# Reshaping a nanobody against an Hsp90 activator-like domain

A tryptophan set in a helix is the landmark of this site, which also takes in a strand and several loops. The target is an Activator of Hsp90 ATPase homologue 1/2-like C-terminal domain-containing protein from Actinomycetes, and the binder is a nanobody. Nothing here is measured: all structures and effects on binding are model predictions.

Target sequence: MAGQLRVHEDGRFAVRFERRLTHPAAKVWRALTETGLLREWFVDILDYDRSRLDFTPGAALRFAAEGMPDGEGTVVRCDPPRLLEYTWDGETLRWELHPDGAGCLLVFTNIVGDEDTAVAVKAGWAAGLDRLEDVLAADR

Starting nanobody: EVQLVESGGGLVQAGESLRLSCAASGSTDGIKYMGWYRQPPGKQREGVAAILDVGLRMYAESVKGRFAISKANAKNTVYLQMNSLRPEDTAVYYCKVYRLDVDYWGQGTQVTVSS

Computed backbone of the complex, before any changes:
């Protein structure tokens, strides 16, 4: 399903995606939190060897990329295997997994500071979520 | 193959603003990010700002709060709004596109900030 744009309560913009997955929440959770799996689908310019993606509540995150200053973030909430929320500089990424039979419903929300960014992320995250589904299908 | 056309450089006084643009053409499918780098006189090229295919933005600490990157996806054009310019922002500014594991660089545009 394509992203849905809403005005967030704090005046920022939220883009929300839903994907009905045939994989159990625990399997999907690994793909959202383990650096070895993230490197296969997430943001491909990141240097996953230099980044710090430890999703402990309150932990600092580092988003390293070659030739660029590090992006910074903080884990806002981590309730395995159901909810992961963190910041990336001025933006928020929220991942929800809702068990649904043998699979789960993935709800992803990206909260951004302006409408032009919100419009731009719709296609990017739709493609990113397609890559996530490919990784889940290939994981044996 | 990607072609990059940069514009917007020039000579300004400290405290003024400039807006750079970089239009990508040719084979533009699969662009992973677009960004701005600069090379100050006598120094190595350094990253300034980037916008990822997922819309997330990254900035050098020295420009946070003063510079803003944006993108017009329909035009494959990235912009750098540079406010409150300082003499130390003087550099050749390069556009970069990363596509299919290949870096593409513009020819550069000179920004000179006088006191």
């Amino acid at each position: 399903m394509a992203g849905q744009l809403r005005v967030h309560e704090d005046g920022r913009f939220a883009v929300r995606f839903e994907r009905r997955l045939t994989h159990p929440a625990a399997k999907v959770w690994r793909a959202l939190t383990e650096t070895g799996l993230l490197r296969e689908w997430f943001v491909d310019i990141l240097d996953y060897d230099r980044s710090r993606l430890d999703f402990t509540p309150g932990a600092a995150l580092r988003f390293a990329a070659e030739g660029m200053p590090d992006g910074e973030g903080t884990v806002v909430r981590c309730d395995p295997p159901r909810l992961l929320e963190y910041t990336w500089d001025g933006e928020t990424l929220r991942w929800e997994l809702h068990p649904d039979g043998a699979g789960c419903l993935l709800v992803f929300t990206n909260i951004v500071g302006d409408e032009d960014t919100a419009v731009a992320v719709k296609a990017g995250w739709a493609a990113g979520l397609d890559r996530l589904e490919d990784v889940l299908a290939a994981d044996r | 193959e990607v072609q990059l056309v940069e514009s917007g450089g020039g000579l300004v006084q400290a405290g003024e603003s400039l807006r750079l643009s970089c239009a990508a053409s040719g084979s533009t499918d699969g662009i992973k990010y677009m960004g701005w780098y600069r090379q100050p006189p006598g120094k190595q090229r350094e990253g300034v700002a980037a916008i990822l295919d997922v819309g997330l933005r990254m900035y050098a600490e020295s420009v946070k709060g003063r510079f803003a990157i944006s993108k017009a996806n329909a035009k494959n054009t990235v912009y750098l709004q540079m406010n409150s310019l300082r003499p130390e922002d003087t550099a050749v500014y390069y556009c970069k596109v990363y596509r299919l594991d290949v870096d593409y660089w513009g020819q550069g545009t000179q920004v000179t900030v006088s006191s």

Residues are numbered sequentially along each chain, without an antibody numbering scheme. Every change is in the binder, and each step is compared with the parent sequence, the best design up to that point.

## 1. Val54Pro/Gly55Ile/Arg57Trp

If the binder takes on Val54Pro/Gly55Ile/Arg57Trp, its engagement with the target will likely be impaired. All three positions lie in CDR2, the second binding loop. In the parent, Val54 rests against the target's Gly124 and Trp125, Gly55 skims the surface, and Arg57 forms a salt bridge to target Asp114 and a hydrogen bond to Thr117.

The variant cannot be placed reliably, so its contacts are unknown. Tryptophan cannot make the salt bridge, and the other changes may constrain the loop. The parent stays.

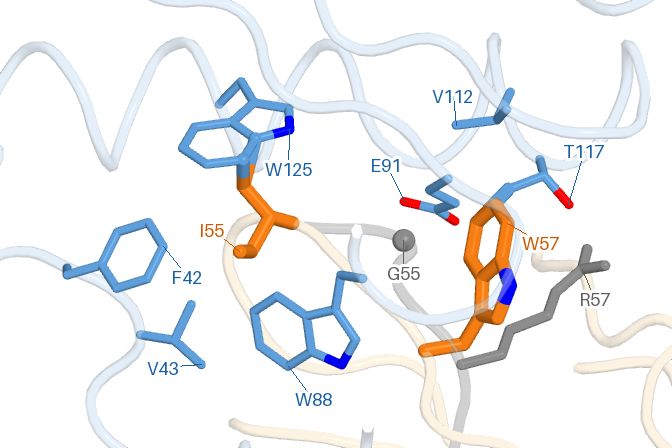
Arg57Trp and Gly55Ile near target Trp88, Thr117 and Trp125, with old side chains gray, new ones orange and target residues blue. Only one of the repeated predictions is pictured each time, with dashes for its possible hydrogen bonds; only those that persist from model to model count as bonds in the text.

## 2. Leu56Phe/Met58Phe

Predicted affinity decreases following Leu56Phe/Met58Phe, with the parent as reference. Leu56 lies against the target's strand residues Trp88 and Glu91, while Met58 meets a target loop at Met68, Asp70 and Gly71.

No dependable pose emerges. Both changes preserve hydrophobicity, but rigid rings may fit poorly where more adaptable chains sat. Neither is kept.

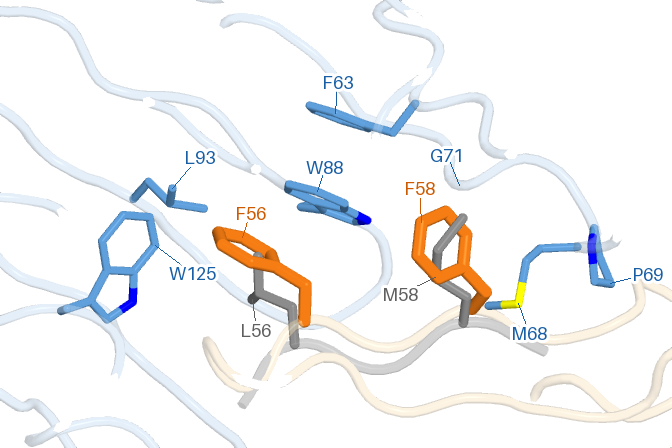
Leu56Phe and Met58Phe beside target Phe63, Met68 and Trp88.

## 3. Tyr33Ile/Val54Trp/Tyr59Leu

Tyr33Ile/Val54Trp/Tyr59Leu seems to diminish predicted affinity. The parent's Tyr33, in CDR1, covers target Ile45, and its Tyr59 only grazes Pro69.

The variant's placement is again uncertain. Tryptophan may be too broad for the spot Val54 occupies on the target helix, although the other changes could also be responsible. The starting sequence remains the parent.

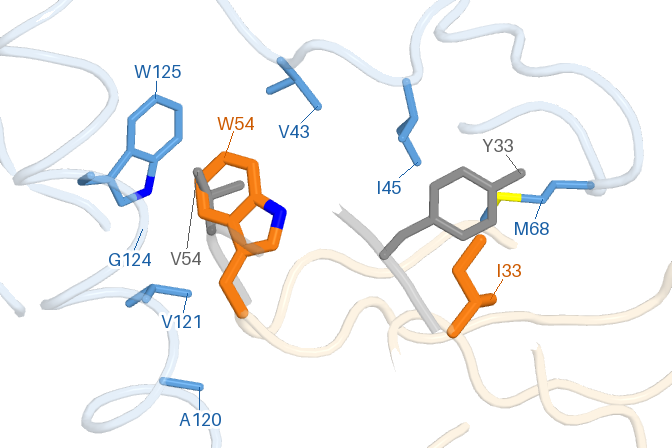
Val54Trp and Tyr33Ile near target Ile45, Gly124 and Trp125.

## 4. Val54Arg/Leu56Pro

Computed affinity following Val54Arg/Leu56Pro turns out much higher. Arg54 keeps valine's contacts with target Gly124 and Trp125, extends to Gly128, and hydrogen-bonds to the backbone of Trp41, Phe42 and Gly124. Arginine suits such a place: its long stem can lie along a helix where glycines leave room, while its tip donates hydrogen bonds to carbonyl oxygens.

Pro56 retains leucine's contacts with target Trp88 and Glu91 and may stiffen CDR2. The pose shifts, bringing binder Asp53 against Gly124 and binder Met58 against Ala65. Arg54's bonds are the most visible gain, but the credit belongs to the pair, and both enter the parent sequence.

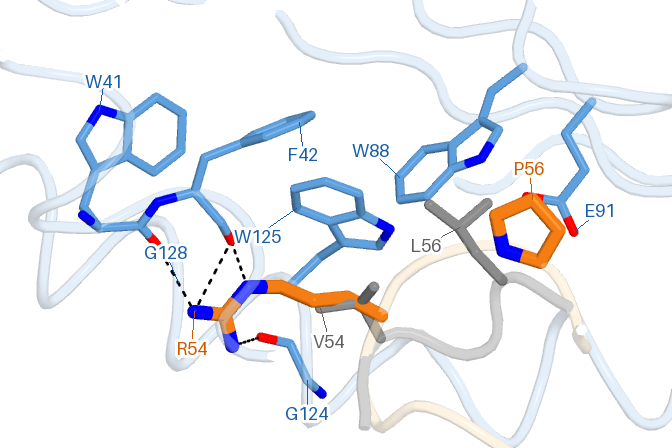
Val54Arg and Leu56Pro with target Trp41, Phe42, Trp88, Gly124 and Trp125.

## 5. Lys32Gln/Tyr33Leu/Arg57Lys

Checked in silico, Lys32Gln/Tyr33Leu/Arg57Lys looks like an upgrade. In CDR1, Gln32 replaces lysine's salt bridge to target Asp44 with a hydrogen bond, and Leu33 takes over tyrosine's contact with Ile45. Lys57 gives up arginine's hydrogen bond to Thr117 but now pairs with both Asp114 and Asp116, a natural role for a flexible, positive side chain.

Binder Tyr98, in CDR3, also reaches Ile45, while Met58 leaves Ala65. The wider charge pairing is a plausible contributor, though it is not tested alone. All three changes are carried forward.

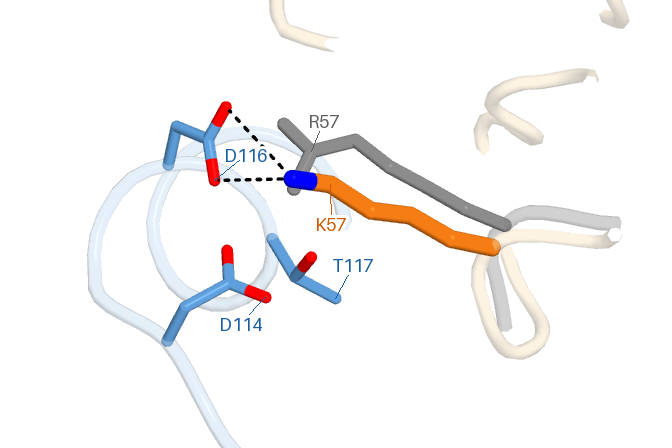
Arg57Lys beside target Asp114, Asp116 and Thr117.

## 6. Arg54Val/Pro56Gly

Once Arg54Val/Pro56Gly is introduced, the binder is predicted to become much weaker. Val54 touches target Val43, Gly124 and Trp125 and makes a backbone hydrogen bond to Trp125, but arginine's bonds to Trp41, Phe42 and Gly124 vanish. Gly56, lacking a side chain, hardly reaches Trp88 and Glu91.

The binder's framework also trades one hydrogen bond to target Gly67 for another. Lost anchoring and a looser loop could both matter, and the parent is retained.

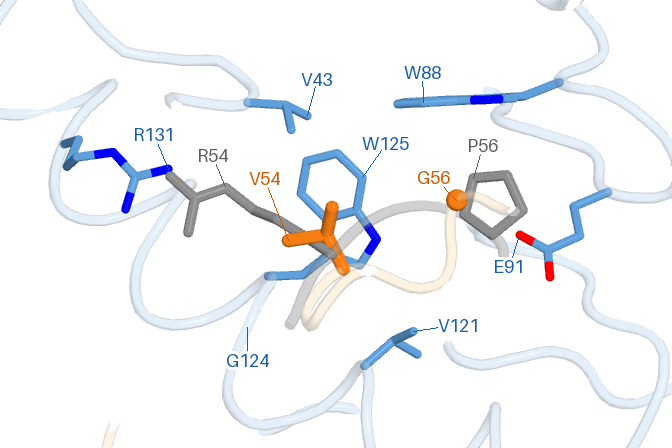
Arg54Val and Pro56Gly near target Val43, Trp88, Glu91 and Trp125.

## 7. Ala50Val/Asp53Thr/Gly55Pro

With Ala50Val/Asp53Thr/Gly55Pro, engagement with the target will likely be severely impaired. In the parent, Ala50 brushes target Met68, Asp53 lies against Gly124, and Gly55 passes close to Trp88, Val121 and Trp125.

The model finds no convincing placement. Glycine permits tight approaches and backbone angles that proline cannot adopt, so position 55 is a suspect, as it is in step 1. The changes are dropped.

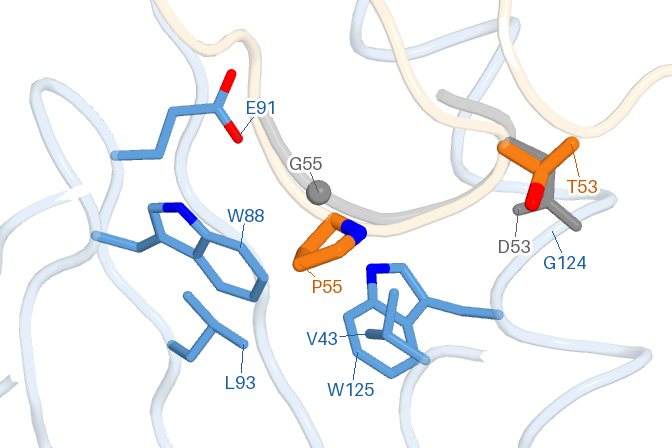
Gly55Pro and Asp53Thr near target Trp88, Gly124 and Trp125.

## 8. Gln32Ile/Pro56Lys

Relative to the parent, Gln32Ile/Pro56Lys lowers modelled affinity. Ile32 contacts target Asp44 and Ile45 but cannot supply glutamine's hydrogen bond. Lys56 stays against Trp88, hydrogen-bonds to its backbone and forms a salt bridge with Glu91.

Other contacts rearrange: binder Asp53 moves from Gly124 to Val43 and Asp44, Arg54 loses its bond to Gly124, and Met58 leaves Met68 as Ala50 meets it. A new salt bridge apparently need not repay what is disturbed around it. The parent stands.

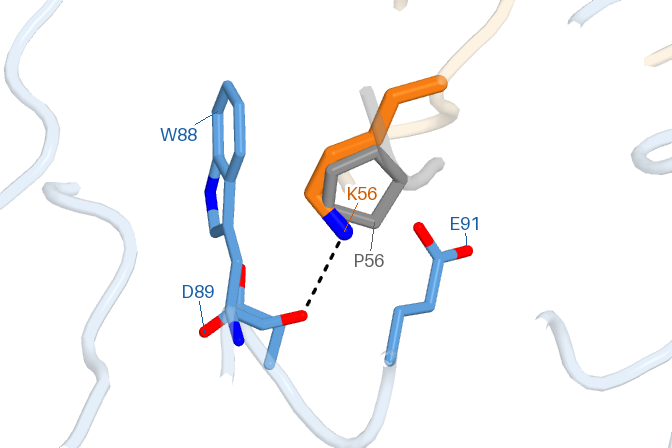
Pro56Lys beside target Trp88, Asp89 and Glu91.

## 9. Gln32Arg/Ala50Trp/Pro56Lys

Gln32Arg/Ala50Trp/Pro56Lys appears to leave predicted affinity about where it was. Arg32 makes only glancing contact with target Asp44 despite their opposite charges. Lys56 repeats its interactions from step 8, and Trp50 spreads over Met68 and Pro69, which alanine scarcely reached.

The pose shifts: binder Leu33 and Leu52 gain contact with Met68, while Tyr37 loses it and Gly47 loses its backbone bond to target Gly67. Added hydrophobic contact may offset the losses. With no clear gain, the parent is unchanged.

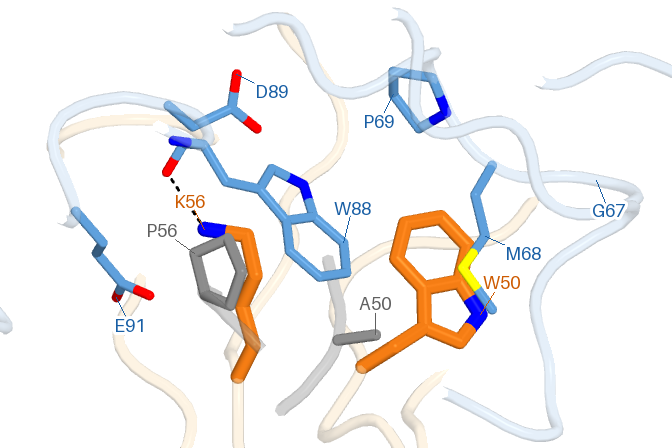
Pro56Lys and Ala50Trp with target Met68, Pro69, Trp88 and Glu91.

## 10. Gln32Tyr/Pro56Trp

After Gln32Tyr/Pro56Trp, computed affinity comes out far lower. Large rings replace the glutamine that bonds to target Asp44 and the compact proline against Trp88 and Glu91.

No trustworthy pose results. Together with step 2, this suggests that position 56 accommodates aromatic rings poorly, even though slender lysine can fit. Neither change is adopted.

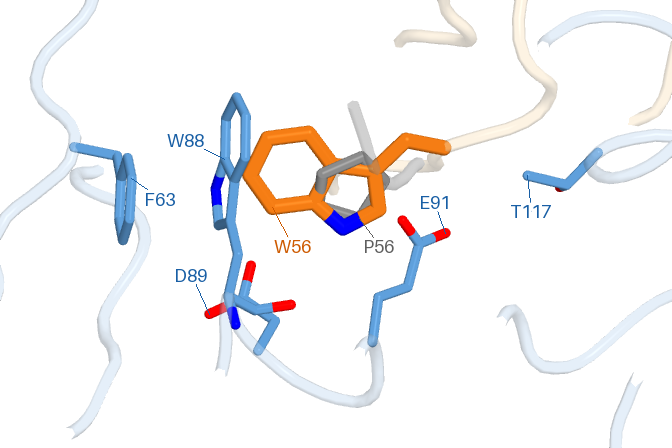
Pro56Trp, with the variant laid onto the parent's pose, near target Trp88, Asp89 and Glu91.

## 11. Asp53Lys/Lys57Arg

Evaluated computationally, Asp53Lys/Lys57Arg looks like a downgrade. Lys53 only skims the target helix around Ala120 and Gly124, where aspartate had a steady contact. Arg57 hovers near Asp116 and Thr117 without either of lysine's salt bridges.

Arginine did pair with Asp114 in the starting design, so its fit probably depends on the surrounding loop and pose. Keeping a charge does not guarantee keeping its partners. The parent is kept.

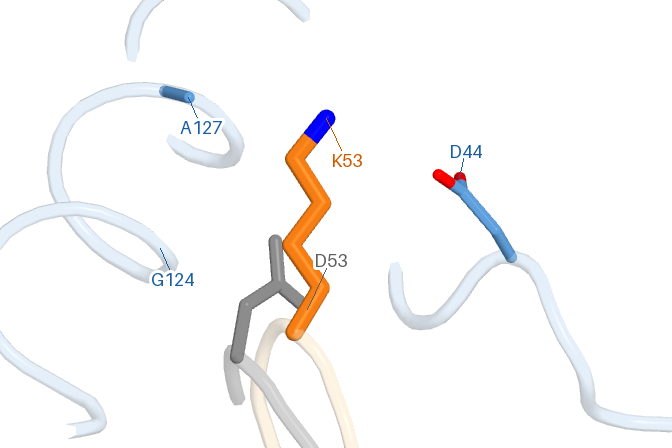
Asp53Lys near target Asp44, Gly124 and Ala127.

## 12. Leu33Phe/Leu52Ile/Pro56Glu

Introducing Leu33Phe/Leu52Ile/Pro56Glu makes for a far weaker binder in the model. The parent's Leu33 and Leu52 both contact target Ile45, and Leu52 also meets Trp88.

The variant has no reliable placement. Glu56 would put a negative charge near target Glu91 and Asp89, making repulsion a reasonable guess, though reshaping the leucines may also hurt. All three are discarded.

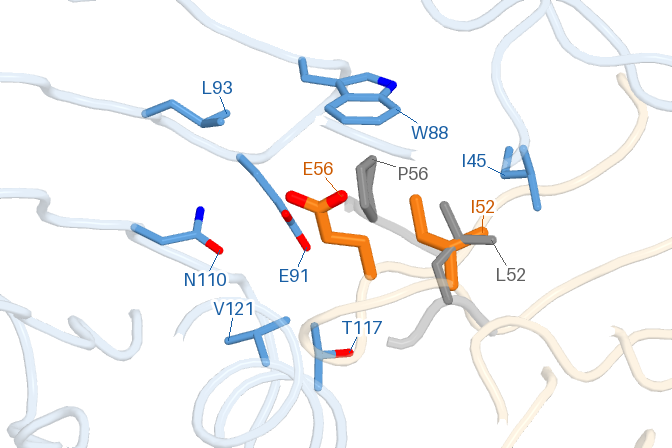
Pro56Glu and Leu52Ile, with the variant laid onto the parent's pose, near target Ile45, Trp88 and Glu91.

## 13. Gly30Asp/Asp53Tyr/Asp101Lys

If the binder acquires Gly30Asp/Asp53Tyr/Asp101Lys, its engagement will likely be enhanced. Tyr53 rests on target Ala120, whereas aspartate touched Gly124, and a broad ring is well suited to covering a small nonpolar residue on a helix. Asp30, in CDR1, just brushes Ala127, and CDR3 position 101 has no lasting target contact before or after.

Tyr53 offers the most direct explanation, but indirect effects of the other changes cannot be excluded. All three join the parent sequence.

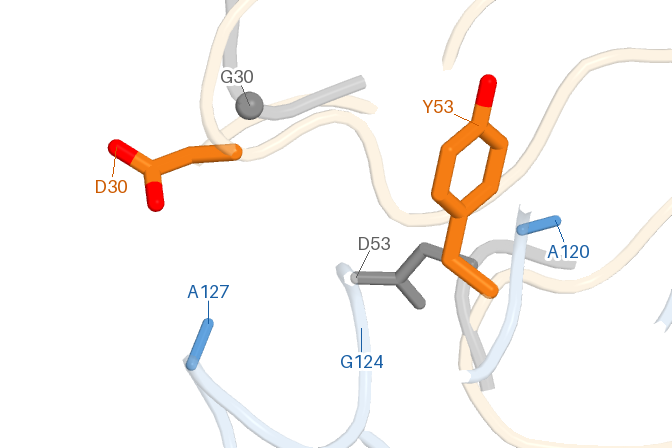
Asp53Tyr and Gly30Asp beside target Ala120, Gly124 and Ala127.

## 14. Arg54Ser/Tyr98Ser

Following Arg54Ser/Tyr98Ser, predicted affinity drops sharply against the parent. Ser54 touches target Val43 and Trp125 but seems too short to reproduce arginine's hydrogen bonds. Ser98 gives up tyrosine's contact with Ile45.

Binder Lys101 now reaches Asp44, which apparently does little to offset trimming two interface side chains. The parent stays.

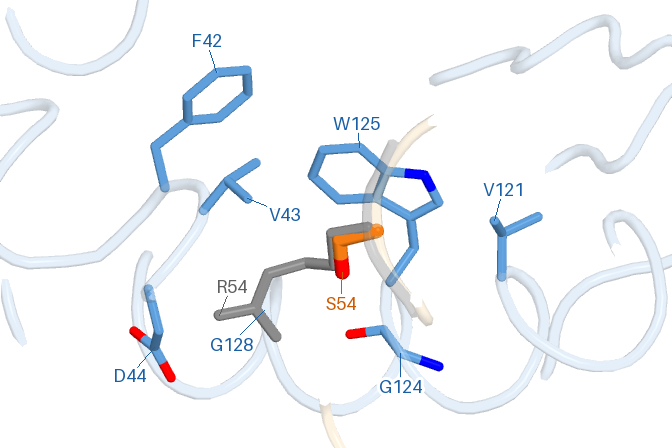
Arg54Ser among target Phe42, Val43, Gly124 and Trp125.

## 15. Ala50Pro/Arg54Phe

Ala50Pro/Arg54Phe seems to diminish modelled affinity greatly. Phenylalanine has bulk but no side-chain donors for the target backbone at Trp41, Phe42 and Gly124. Proline at position 50, near target Met68, may distort the base of CDR2.

Both explanations are tentative because the variant cannot be positioned with confidence. It is set aside.

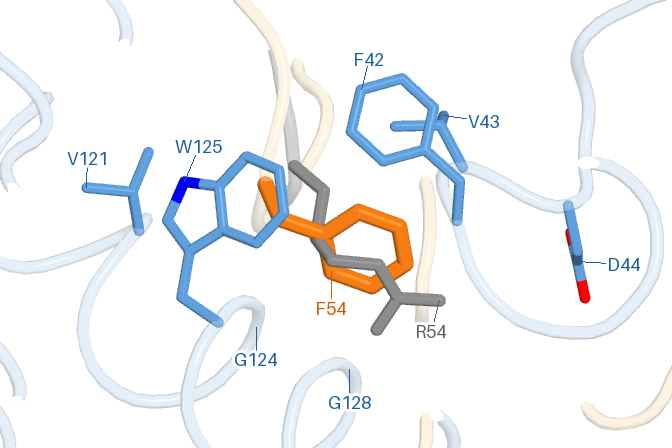
Arg54Phe near target Phe42, Gly124, Trp125 and Gly128.

## 16. Gln32Lys/Arg54Val

With Gln32Lys/Arg54Val, expected affinity turns out much lower. Both changes restore starting residues. Lys32 regains its salt bridge to target Asp44 but sits near the like-charged Arg131. Val54 nestles among Val43, Val121, Gly124 and Trp125 without arginine's hydrogen bonds.

The pose shifts, Tyr53 leaves Ala120 for Val43 and Asp44, and binder Lys57 and Lys71 both lose their links to Asp116. Pro56 is still present, so it does not appear sufficient to preserve the earlier gains. The parent is retained.

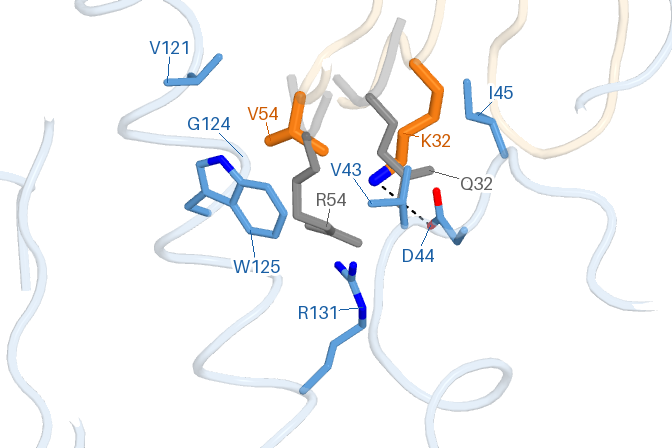
Arg54Val and Gln32Lys with target Val43, Asp44, Trp125 and Arg131.

## 17. Arg54His/Gly55Val/Lys57Arg

Tested in silico, Arg54His/Gly55Val/Lys57Arg looks like a major downgrade. Histidine can donate hydrogen bonds but lacks arginine's reach toward the target backbone. Val55 adds bulk close to target Trp88 and Trp125, and Arg57 replaces the lysine paired with Asp114 and Asp116.

Without a credible pose, these possible costs cannot be separated. None of the changes is kept.

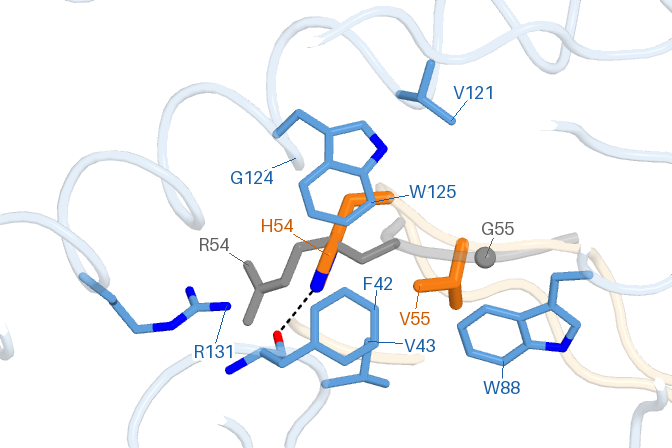
Arg54His and Gly55Val near target Phe42, Trp88, Gly124 and Trp125.

## 18. Thr28Ile/Leu33Tyr/Arg54Val

Once Thr28Ile/Leu33Tyr/Arg54Val is in place, the binder is expected to be much weaker. Position 28 makes no steady contact either way, and Tyr33 meets target Ile45 more fully than leucine does in this parent. Val54 again touches Val43, Gly124 and Trp125 without arginine's bonds, and framework residue Asn73 loses target Val119.

Since the CDR1 changes remove no direct contact, losing Arg54 is the likeliest cause. The parent stands.

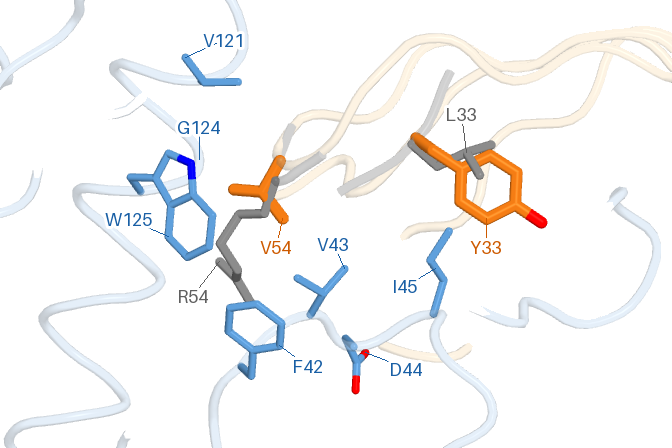
Arg54Val and Leu33Tyr with target Val43, Ile45, Gly124 and Trp125.

## What the target wants from a binder

The best design is that of step 13, which also carries the changes from steps 4 and 5. It is predicted to bind far better than the start, with a confidently modelled interface.

Final nanobody: EVQLVESGGGLVQAGESLRLSCAASGSTDDIQLMGWYRQPPGKQREGVAAILYRGPKMYAESVKGRFAISKANAKNTVYLQMNSLRPEDTAVYYCKVYRLKVDYWGQGTQVTVSS

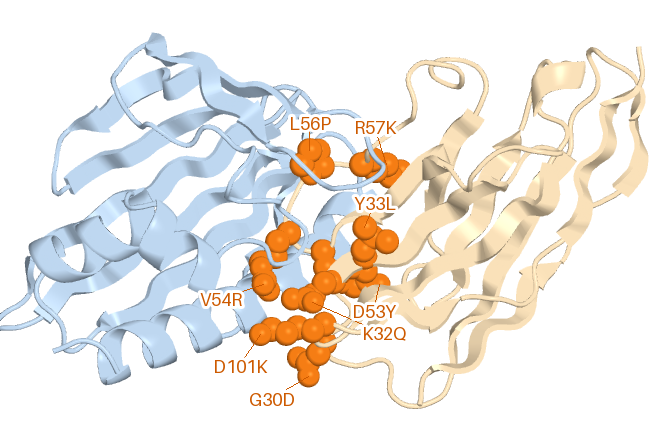
The final complex, with the target pale blue, the binder pale orange and side chains that differ from the start as orange spheres.

The predictions favor an interface carried by CDR2, above all a long hydrogen-bond donor at position 54. Arginine there lies along target Gly124, Trp125 and Gly128 and reaches the backbone of Trp41 and Phe42. Every variant that removes it fares much worse, although each includes other changes.

Around it, the favored binder residues are compact Pro56 against target Trp88, positive Lys57 at Asp114 and Asp116, aromatic Tyr53 over Ala120, and a glycine at 55. Hydrophobic Leu52 and Tyr98 cover target Ile45, Met58 meets Met68, and polar Gln32 bonds to Asp44. The framework adds support through Gly47, Lys71 and Asn73, which meet target Gly67, Asp116 and Val119 respectively.

With the caution that changes come in groups, the predictions argue against short or aromatic residues at 54, added bulk at 55, and aromatics, glutamate or glycine at 56. They also discourage gaining a salt bridge at the cost of the contacts around it.